# Editing an antibody Fv against signal recognition particle 19 kDa protein

Target, the signal recognition particle 19 kDa protein from Thermoproteota: MSKEYRGRRIVLWPANIDSTLSRSEGRKIPLRDAVRKPRVEEIVEAANRLGLNPTVEEAAYPRSWWEQRKRVVVDKVGSKLNTLRMIAQEVKKLREERRRLGK

Starting Fv: VH: QVQLVQSGAEVKKPGASVKVSCKAFGYTFTSYVLHWVRQAPGQGLEWVGWIEFKLGDTKYAQKFQGRVTMTRDTSISTAYMELSRLRSDDTAVYYCARLYTVDSNGYRSVWGQGTMVTVSS VL: DIQMTQSPSSVSASVGDRVTIACRASQDILNLLNWYQQRPGKAPQLLIYAASNLASGVPSRFSGSGSGTDFTLTINSLQPEDFATYYCQQSLSSPFTFGGGTKLEIK

A model of the two together, with the target as the first chain:
Amino acid sequence: MSKEYRGRRIVLWPANIDSTLSRSEGRKIPLRDAVRKPRVEEIVEAANRLGLNPTVEEAAYPRSWWEQRKRVVVDKVGSKLNTLRMIAQEVKKLREERRRLGK
Amino acid sequence: QVQLVQSGAEVKKPGASVKVSCKAFGYTFTSYVLHWVRQAPGQGLEWVGWIEFKLGDTKYAQKFQGRVTMTRDTSISTAYMELSRLRSDDTAVYYCARLYTVDSNGYRSVWGQGTMVTVSS
Amino acid sequence: DIQMTQSPSSVSASVGDRVTIACRASQDILNLLNWYQQRPGKAPQLLIYAASNLASGVPSRFSGSGSGTDFTLTINSLQPEDFATYYCQQSLSSPFTFGGGTKLEIK
């Protein structure tokens, strides 16, 4: 792998791509790109499909420091915003596939 | 229907290299990854690595790091795995696989037929 | 690396029996566990994904359960075609390691 991936990882909280949350609540991408209540499993599945080397961590959530929540660390592709959008798009694809198959 | 067809069996001496090909039919490779998995005779499955086909990014299991190279040629929908400095314990069937794909009936995996690589002195 | 431990390594059973195979991950892998079936001389085939979901064409006598570190594959009412080797695989992160396999043999 090229050096551009070393030190070029981003943290993705599910809230960052969640269409049910405002920007002040943690959403980082436009509503049109976001997905409703994304799960960590979906984010990891999407990231692995895209080869972004996800790892899952438990950490204190910035909006409620007394809560441990899961977050996903992935390789950055372009900007952080671009990477978040790519993952959100892949989660949408995963959900559409599963809807078509009745799951 | 998606199909992966691999190159034929290889017999090699220790210290040599082998390059196995995997050609996709009925579906073009996309931005998703293609896995390589091997199985020594009578043994279990061992993940070797993956290649993301559109950009060519790769990830290898640590035991193969420095000896394996995965590449692809998008113009002919073909992926390659090259393993160098072969040892007798590299004798195995090597599979290419798309571990997740969707058909009209649900999710399934697609595997090549396997390529037997025999390393003997 | 995430270690995947299957047990038992082999099991003998008769047609009609119920068989349970266990898989344990060395760390929390959420529900990101796959099961594969491999018949002799054939490539593996996806049987179950995301711990409990049947792959395309898989009969309902197969089921999977578990999350976190402990997972099981259950086959109810074994059929002759079910005598094969079964592998679990974690799909959380590379390397996407497999369990050692469980060979299911006819008694």

Numbering runs sequentially along each chain rather than by an antibody scheme, and binder residues are marked heavy or light. Every structure and every effect on binding described here came from computation, with nothing measured at the bench.

The site was largely helical. In the starting model, the light chain lay against target Glu41, Val44 and Asn48, and light Asp28 formed a salt bridge with target Lys70 on a nearby strand. The heavy chain covered target Arg49 and Gly51 and reached Glu90, Glu97 and Leu101 on another target helix. Each mutant was built on, and compared with, the best design so far, called the template.

## Light Leu30→Phe and light Phe96→Leu

With light Leu30→Phe and light Phe96→Leu together, predicted binding was greatly reduced. In the template, light Leu30 in CDR-L1 rested against target Glu41 and Lys70, and light Phe96 in CDR-L3 against target Asn48. The mutant could not be placed reliably on the target, so its contacts were unknown. Added bulk at the first position or a lost ring at the second could have been responsible.

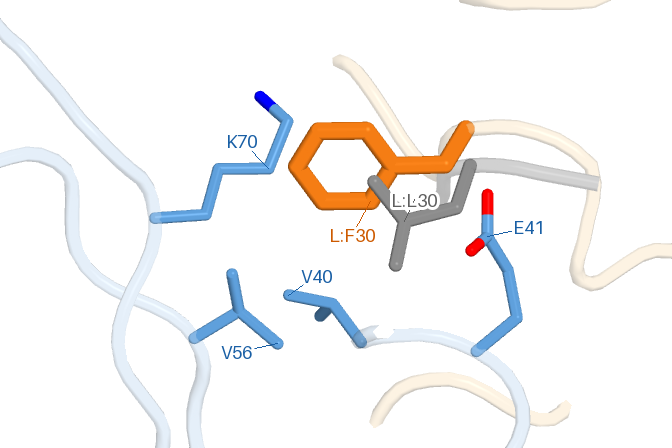
Light Leu30→Phe overlaid on the template's pose, with the old side chain gray, the new one orange, and target Val40, Glu41, Val56 and Lys70 blue. In every panel, a dashed line is a polar contact in that particular model; the text counts only contacts that most of the models share.

## Heavy Val102→Leu

Heavy Val102→Leu was expected to hurt binding. The valine, in CDR-H3, sat against target Glu97 and Leu101, one helical turn apart. No dependable arrangement emerged for the mutant. Leucine reaches farther and branches later than valine, so it may have fitted poorly against the helix. The template kept valine.

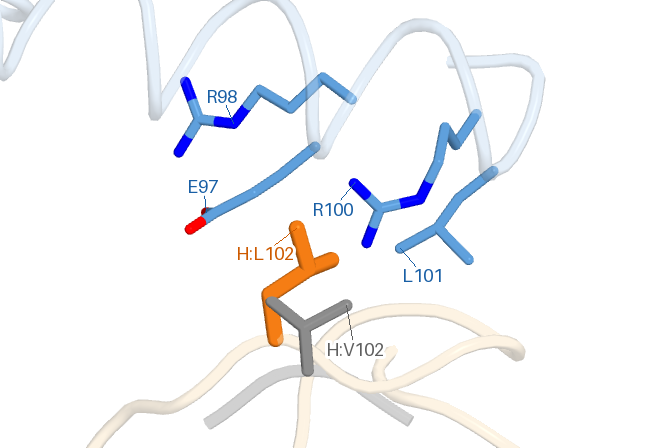
Heavy Val102→Leu overlaid on the template's pose, beside target Glu97, Arg98, Arg100 and Leu101.

## Heavy Asp57→Asn

The predicted effect of heavy Asp57→Asn was positive. Neither residue made a consistent target contact from this CDR-H2 position, so the contacts did not explain the gain. The edit removed a negative charge while preserving shape, which made an electrostatic cause plausible. This mutant became the template.

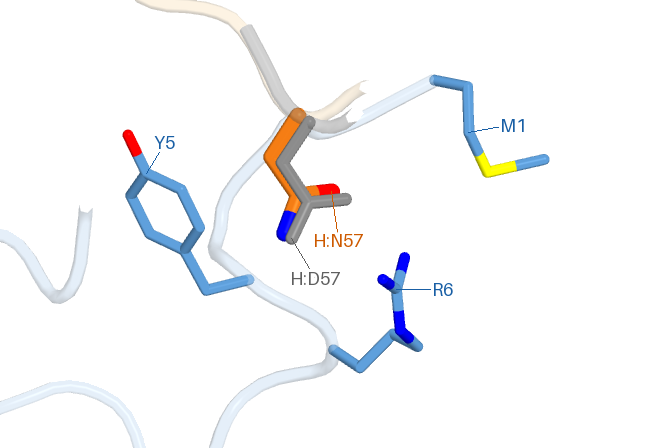
Heavy Asp57→Asn, with target Met1, Tyr5 and Arg6.

## Heavy Thr58→Met

Heavy Thr58→Met left predicted binding essentially unchanged. Neither the small polar side chain nor the longer hydrophobic one engaged the target steadily from CDR-H2. Elsewhere, light Asn31 lost its contact with target Glu41 at no evident cost. The edit was not kept.

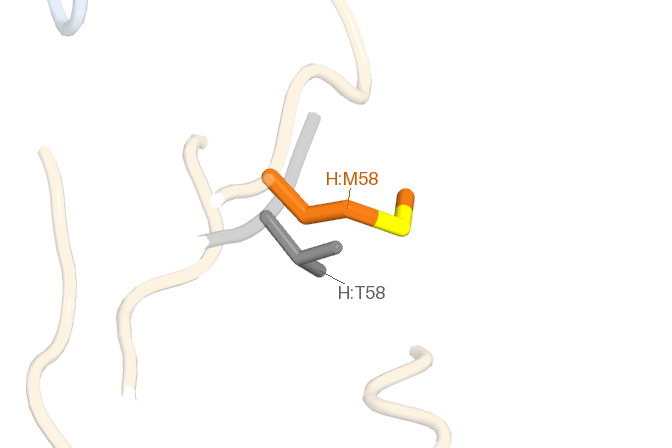
Heavy Thr58→Met, with no target residue near enough to draw.

## Heavy Val102→Gln

Predicted binding was sharply reduced by heavy Val102→Gln. The valine had leaned on target Glu97 in this template, whereas the mutant had no trustworthy placement. Both glutamine and leucine extend beyond valine, suggesting that the spot suited a compact side chain. Glutamine's polar amide may have added a further penalty, and valine stayed.

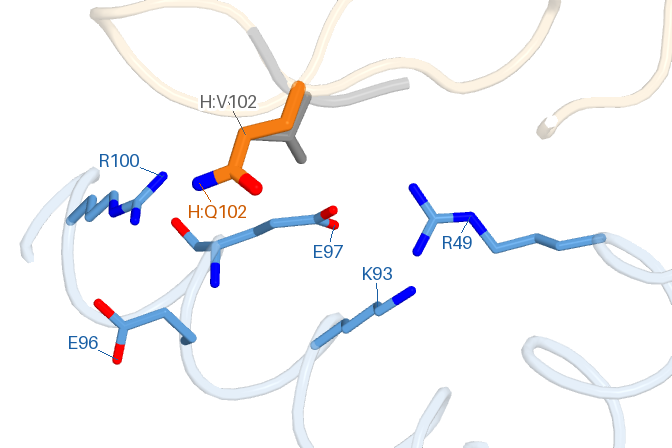
Heavy Val102→Gln overlaid on the template's pose, near target Arg49, Lys93, Glu96, Glu97 and Arg100.

## Light Asn31→Asp

Light Asn31→Asp had a strongly negative predicted effect. The CDR-L1 asparagine had lain against target Glu41, and the mutant complex was too uncertain to read. Because aspartate has almost the same shape, repulsion between neighboring carboxylates was a likely cause. The template stood.

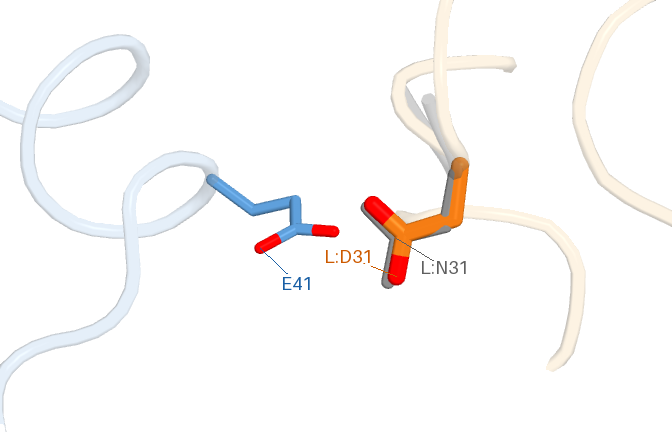
Light Asn31→Asp overlaid on the template's pose, next to target Glu41.

## Heavy Leu55→Arg

Heavy Leu55→Arg improved predicted binding. The CDR-H2 leucine had no lasting target contact, but arginine formed a hydrogen bond to the backbone of target Leu50. Heavy Tyr32 also came to rest on that leucine. Arginine's length and hydrogen-bond donors probably suited a backbone carbonyl exposed at the end of the helix. The edit joined heavy Asn57 in the template.

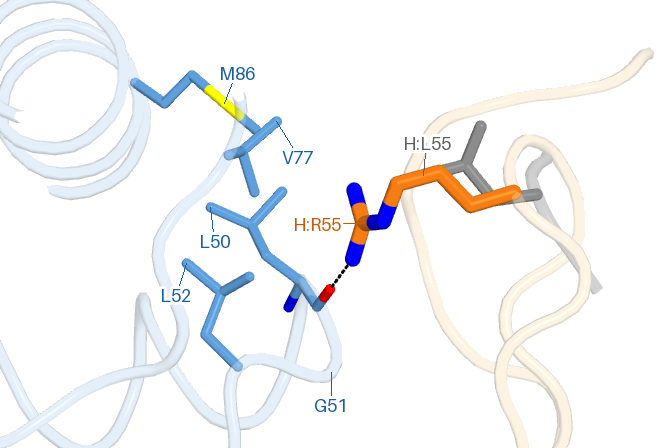
Heavy Leu55→Arg among target Leu50, Gly51, Leu52, Val77 and Met86.

## Light Leu92→Ile

After light Leu92→Ile, predicted binding was about the same. Both residues used their backbone to hydrogen-bond to target Asn48, which may explain why rearranging this CDR-L3 side chain mattered little. The contact between light Asn31 and target Glu41 dropped out, and the template was not replaced.

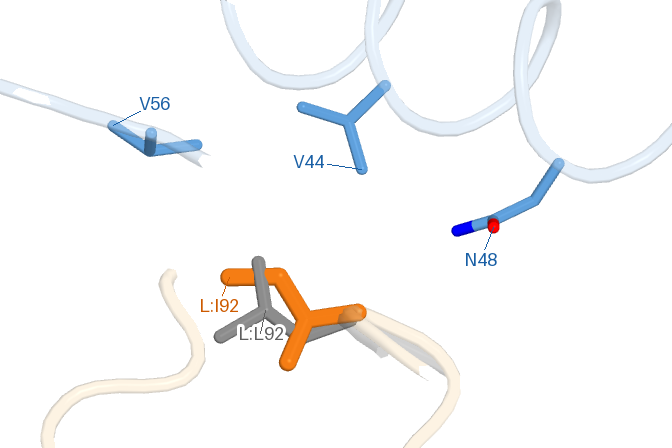
Light Leu92→Ile beside target Val44, Asn48 and Val56.

## Heavy Ser104→Gln and light Leu30→His

Together, heavy Ser104→Gln and light Leu30→His had a roughly neutral predicted effect. Heavy Gln104 grazed target Arg100 and Leu101, where serine had made no steady contact. Light His30 kept leucine's contact with target Glu41 and added packing and a hydrogen bond with target Lys70.

Elsewhere, heavy Tyr107 gained a hydrogen bond to target Glu97 and contact with target Arg98, light Asp28 regained its salt bridge to target Lys70, and light Asn31 left target Glu41. The added contacts brought no net advantage, and neither edit was carried forward.

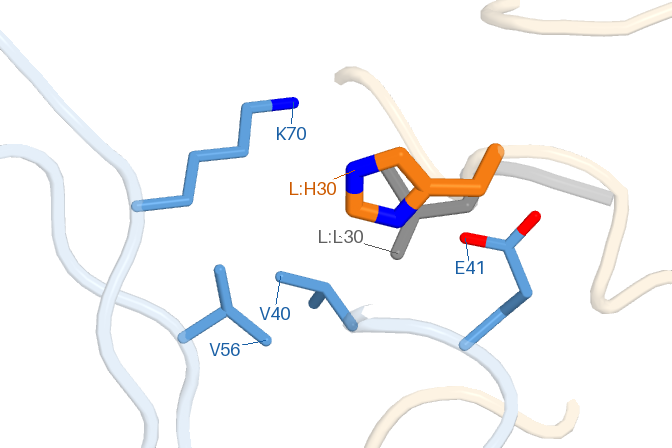
Light Leu30→His with target Val40, Glu41, Val56 and Lys70.

## Heavy Tyr107→Val

Predicted binding was practically unchanged by heavy Tyr107→Val. The CDR-H3 tyrosine had pressed against target Leu101, while valine only brushed target Glu97 and Leu101. The ring therefore seemed dispensable in this template, although with nothing gained it was retained.

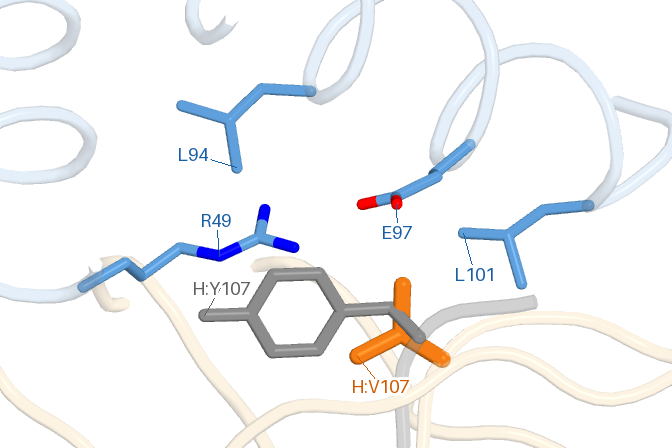
Heavy Tyr107→Val near target Arg49, Leu94, Glu97 and Leu101.

## Heavy Asp103→Thr and light Leu92→Ile

The pairing of heavy Asp103→Thr with light Leu92→Ile was expected to help binding. In CDR-H3, heavy Asp103 had skimmed target Arg100, and threonine skimmed target Leu101 instead. Light Ile92 kept the backbone hydrogen bond to target Asn48 and added hydrophobic contact with target Val56.

CDR-H2 also engaged more fully: heavy Arg55 met target Val77, heavy Asn57 hydrogen-bonded to the backbone of target Gly51, and heavy Lys59 lay against target Asn53. Heavy Tyr100 lost a hydrogen bond to target Arg49, and light Asn31 lost contact with target Glu41.

Light Leu92→Ile alone had been neutral on the same template, so the gain appeared to need heavy Thr103, either by itself or in concert with the isoleucine. Both edits entered the template.

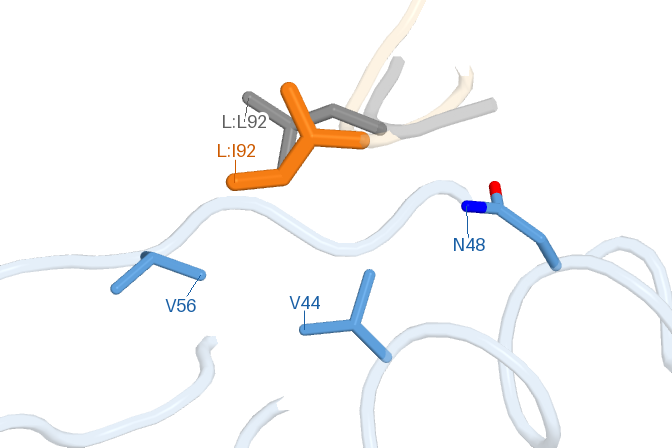
Light Leu92→Ile with target Val44, Asn48 and Val56.

## Heavy Asn105→Asp and light Ile92→Leu

Heavy Asn105→Asp combined with light Ile92→Leu reduced predicted binding. Heavy residue 105 made only glancing contact with target Leu101 in either form. Light Leu92 held the backbone bond to target Asn48 but lost the packing against target Val56. Also gone were the hydrogen bonds from heavy Asn57 to target Gly51 and from heavy Tyr100 to target Arg98, along with the contact of heavy Lys59 with target Asn53. The new charge, the lost packing or both may have contributed, and neither edit was kept.

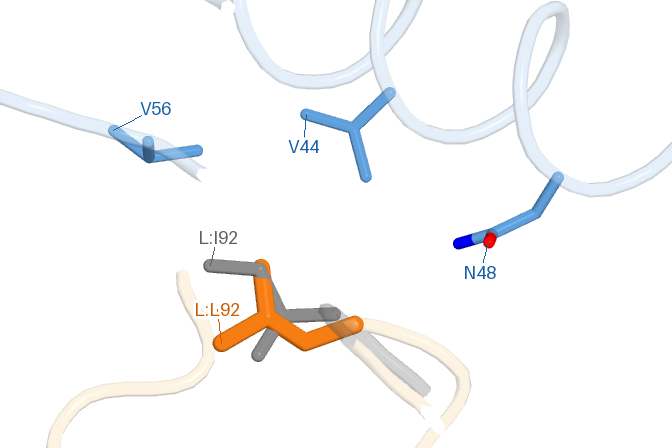
Light Ile92→Leu beside target Val44, Asn48 and Val56.

## Light Leu30→Trp

Light Leu30→Trp was expected to hurt binding severely. Leucine had nestled against target Val40, Glu41 and Lys70. Tryptophan kept the first two and traded the lysine for target Val44 and Val56. Across the interface, heavy Tyr100 lost its hydrogen bond to target Arg98, and heavy Tyr107 lost both its bond to target Glu97 and its contact with target Leu101. The large indole may have shifted the Fv enough to loosen CDR-H3. Leucine remained in the template.

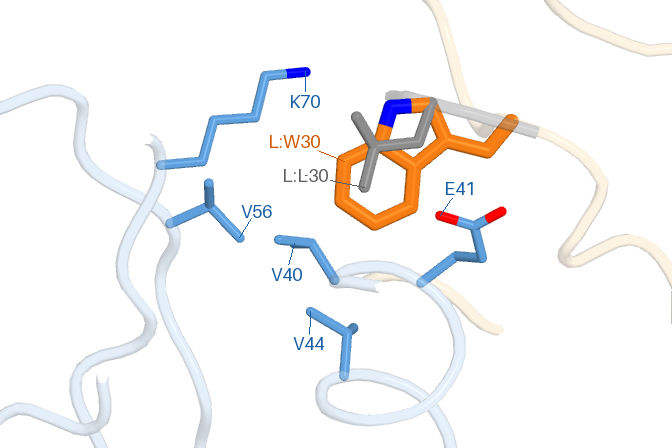
Light Leu30→Trp among target Val40, Glu41, Val44, Val56 and Lys70.

## Heavy Asn57→Gly and heavy Ser104→His

For heavy Asn57→Gly with heavy Ser104→His, the predicted effect was negative. Glycine gave up asparagine's hydrogen bond to the backbone of target Gly51, and histidine lost serine's faint contact with target Leu101. Target Asn53 lost its contacts with heavy Lys59 and light Ser94, and the salt bridge from light Asp28 to target Lys70 disappeared. A looser CDR-H2 was one possible cause, but the edits were not tested separately. Both were dropped.

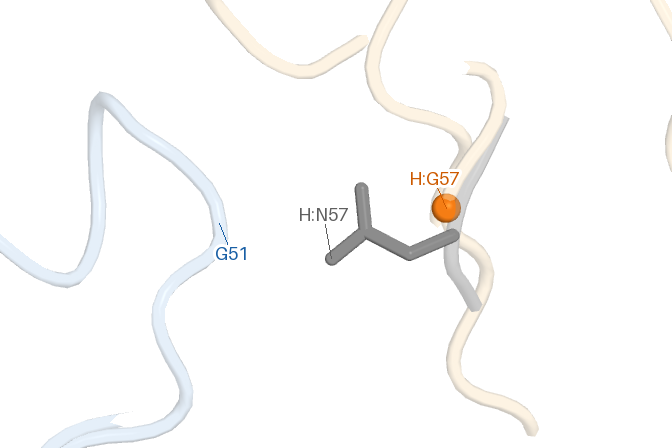
Heavy Asn57→Gly next to target Gly51.

## Heavy Trp50→Ser

Heavy Trp50→Ser made no appreciable difference to predicted binding. The CDR-H2 tryptophan had covered target Gly51, whereas serine made no stable contact, and heavy Asn57 lost its hydrogen bond to the same glycine. The contacts did not explain why these losses were tolerated. The template kept tryptophan.

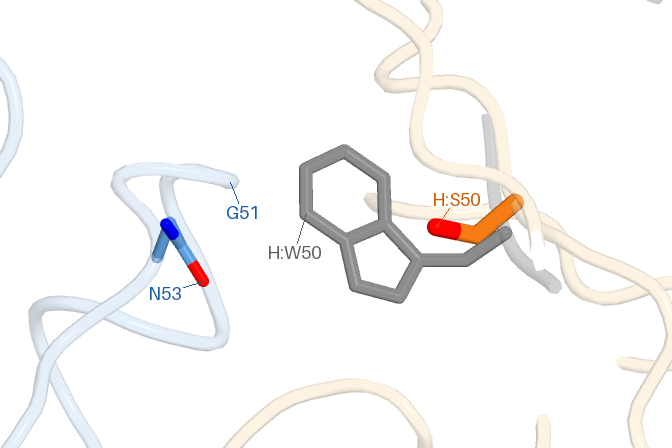
Heavy Trp50→Ser with target Gly51 and Asn53.

## Light Tyr49→Trp and light Ser94→Gln

Predicted binding was reduced when light Tyr49→Trp accompanied light Ser94→Gln. The framework tyrosine had scarcely reached target Arg98, while tryptophan lay against it. In CDR-L3, glutamine preserved serine's hydrogen bond to target Asn53. Heavy Asn57 lost its bond to target Gly51, but that loss had been tolerated in the preceding mutant, so the contacts left the decline unexplained. Neither edit was adopted.

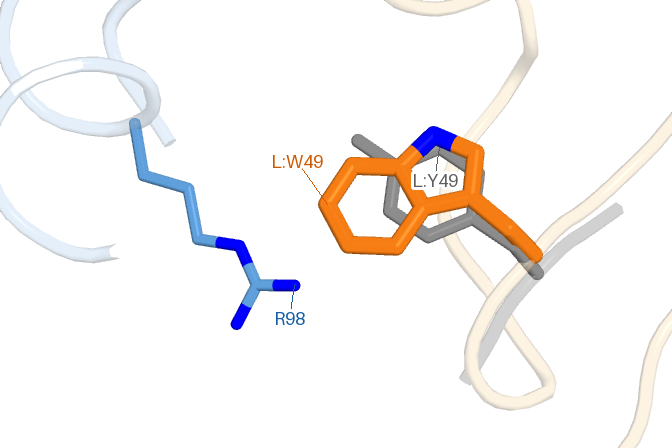
Light Tyr49→Trp beside target Arg98.

## The resulting design

Best design overall: VH: QVQLVQSGAEVKKPGASVKVSCKAFGYTFTSYVLHWVRQAPGQGLEWVGWIEFKRGNTKYAQKFQGRVTMTRDTSISTAYMELSRLRSDDTAVYYCARLYTVTSNGYRSVWGQGTMVTVSS VL: DIQMTQSPSSVSASVGDRVTIACRASQDILNLLNWYQQRPGKAPQLLIYAASNLASGVPSRFSGSGSGTDFTLTINSLQPEDFATYYCQQSISSPFTFGGGTKLEIK

This Fv carried heavy Leu55→Arg, heavy Asp57→Asn, heavy Asp103→Thr and light Leu92→Ile. Its predicted binding was greatly improved over the start, and its interface was modelled with confidence.

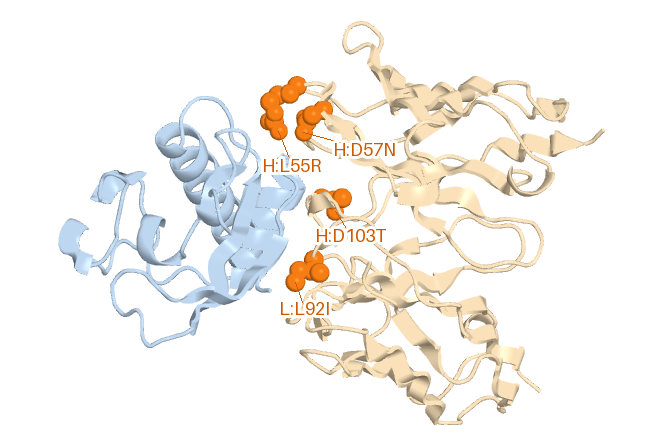
The whole final complex, with the target pale blue, the binder pale orange and the side chains that differ from the start as orange spheres.

## What this target wants from a binder

The predictions favored hydrogen-bond donors in CDR-H2 facing the backbone of target Leu50 and Gly51: a long arginine at heavy 55 and a neutral asparagine at heavy 57, although the latter helped before its bond appeared. Along the target helix bearing Glu97 and Leu101, they favored compact valine at heavy 102, and threonine over aspartate at heavy 103 when light Ile92 was present. Heavy Tyr100 and Tyr107 supplied hydrogen bonds to that helix's charged side chains.

On the light chain, the favored model placed an acid, light Asp28, against target Lys70, and medium hydrophobic side chains, light Leu30, Leu32 and Ile92, over target Val40, Glu41, Val44 and Val56. Target Asn48 was held by light Phe96 and the backbones of light Ser91 and Ile92.

The predictions argued against longer side chains at heavy 102, tryptophan at light 30, and an acid at light 31 beside target Glu41. Phenylalanine at light 30, leucine at light 96, glycine at heavy 57 and aspartate at heavy 105 were less certain liabilities, each having been tried only in a pair. Contacts alone were a weak guide: heavy Trp50 and Tyr107 could each be shortened with little predicted change, while larger rings that made new contacts brought no predicted gain in the mutants that carried them.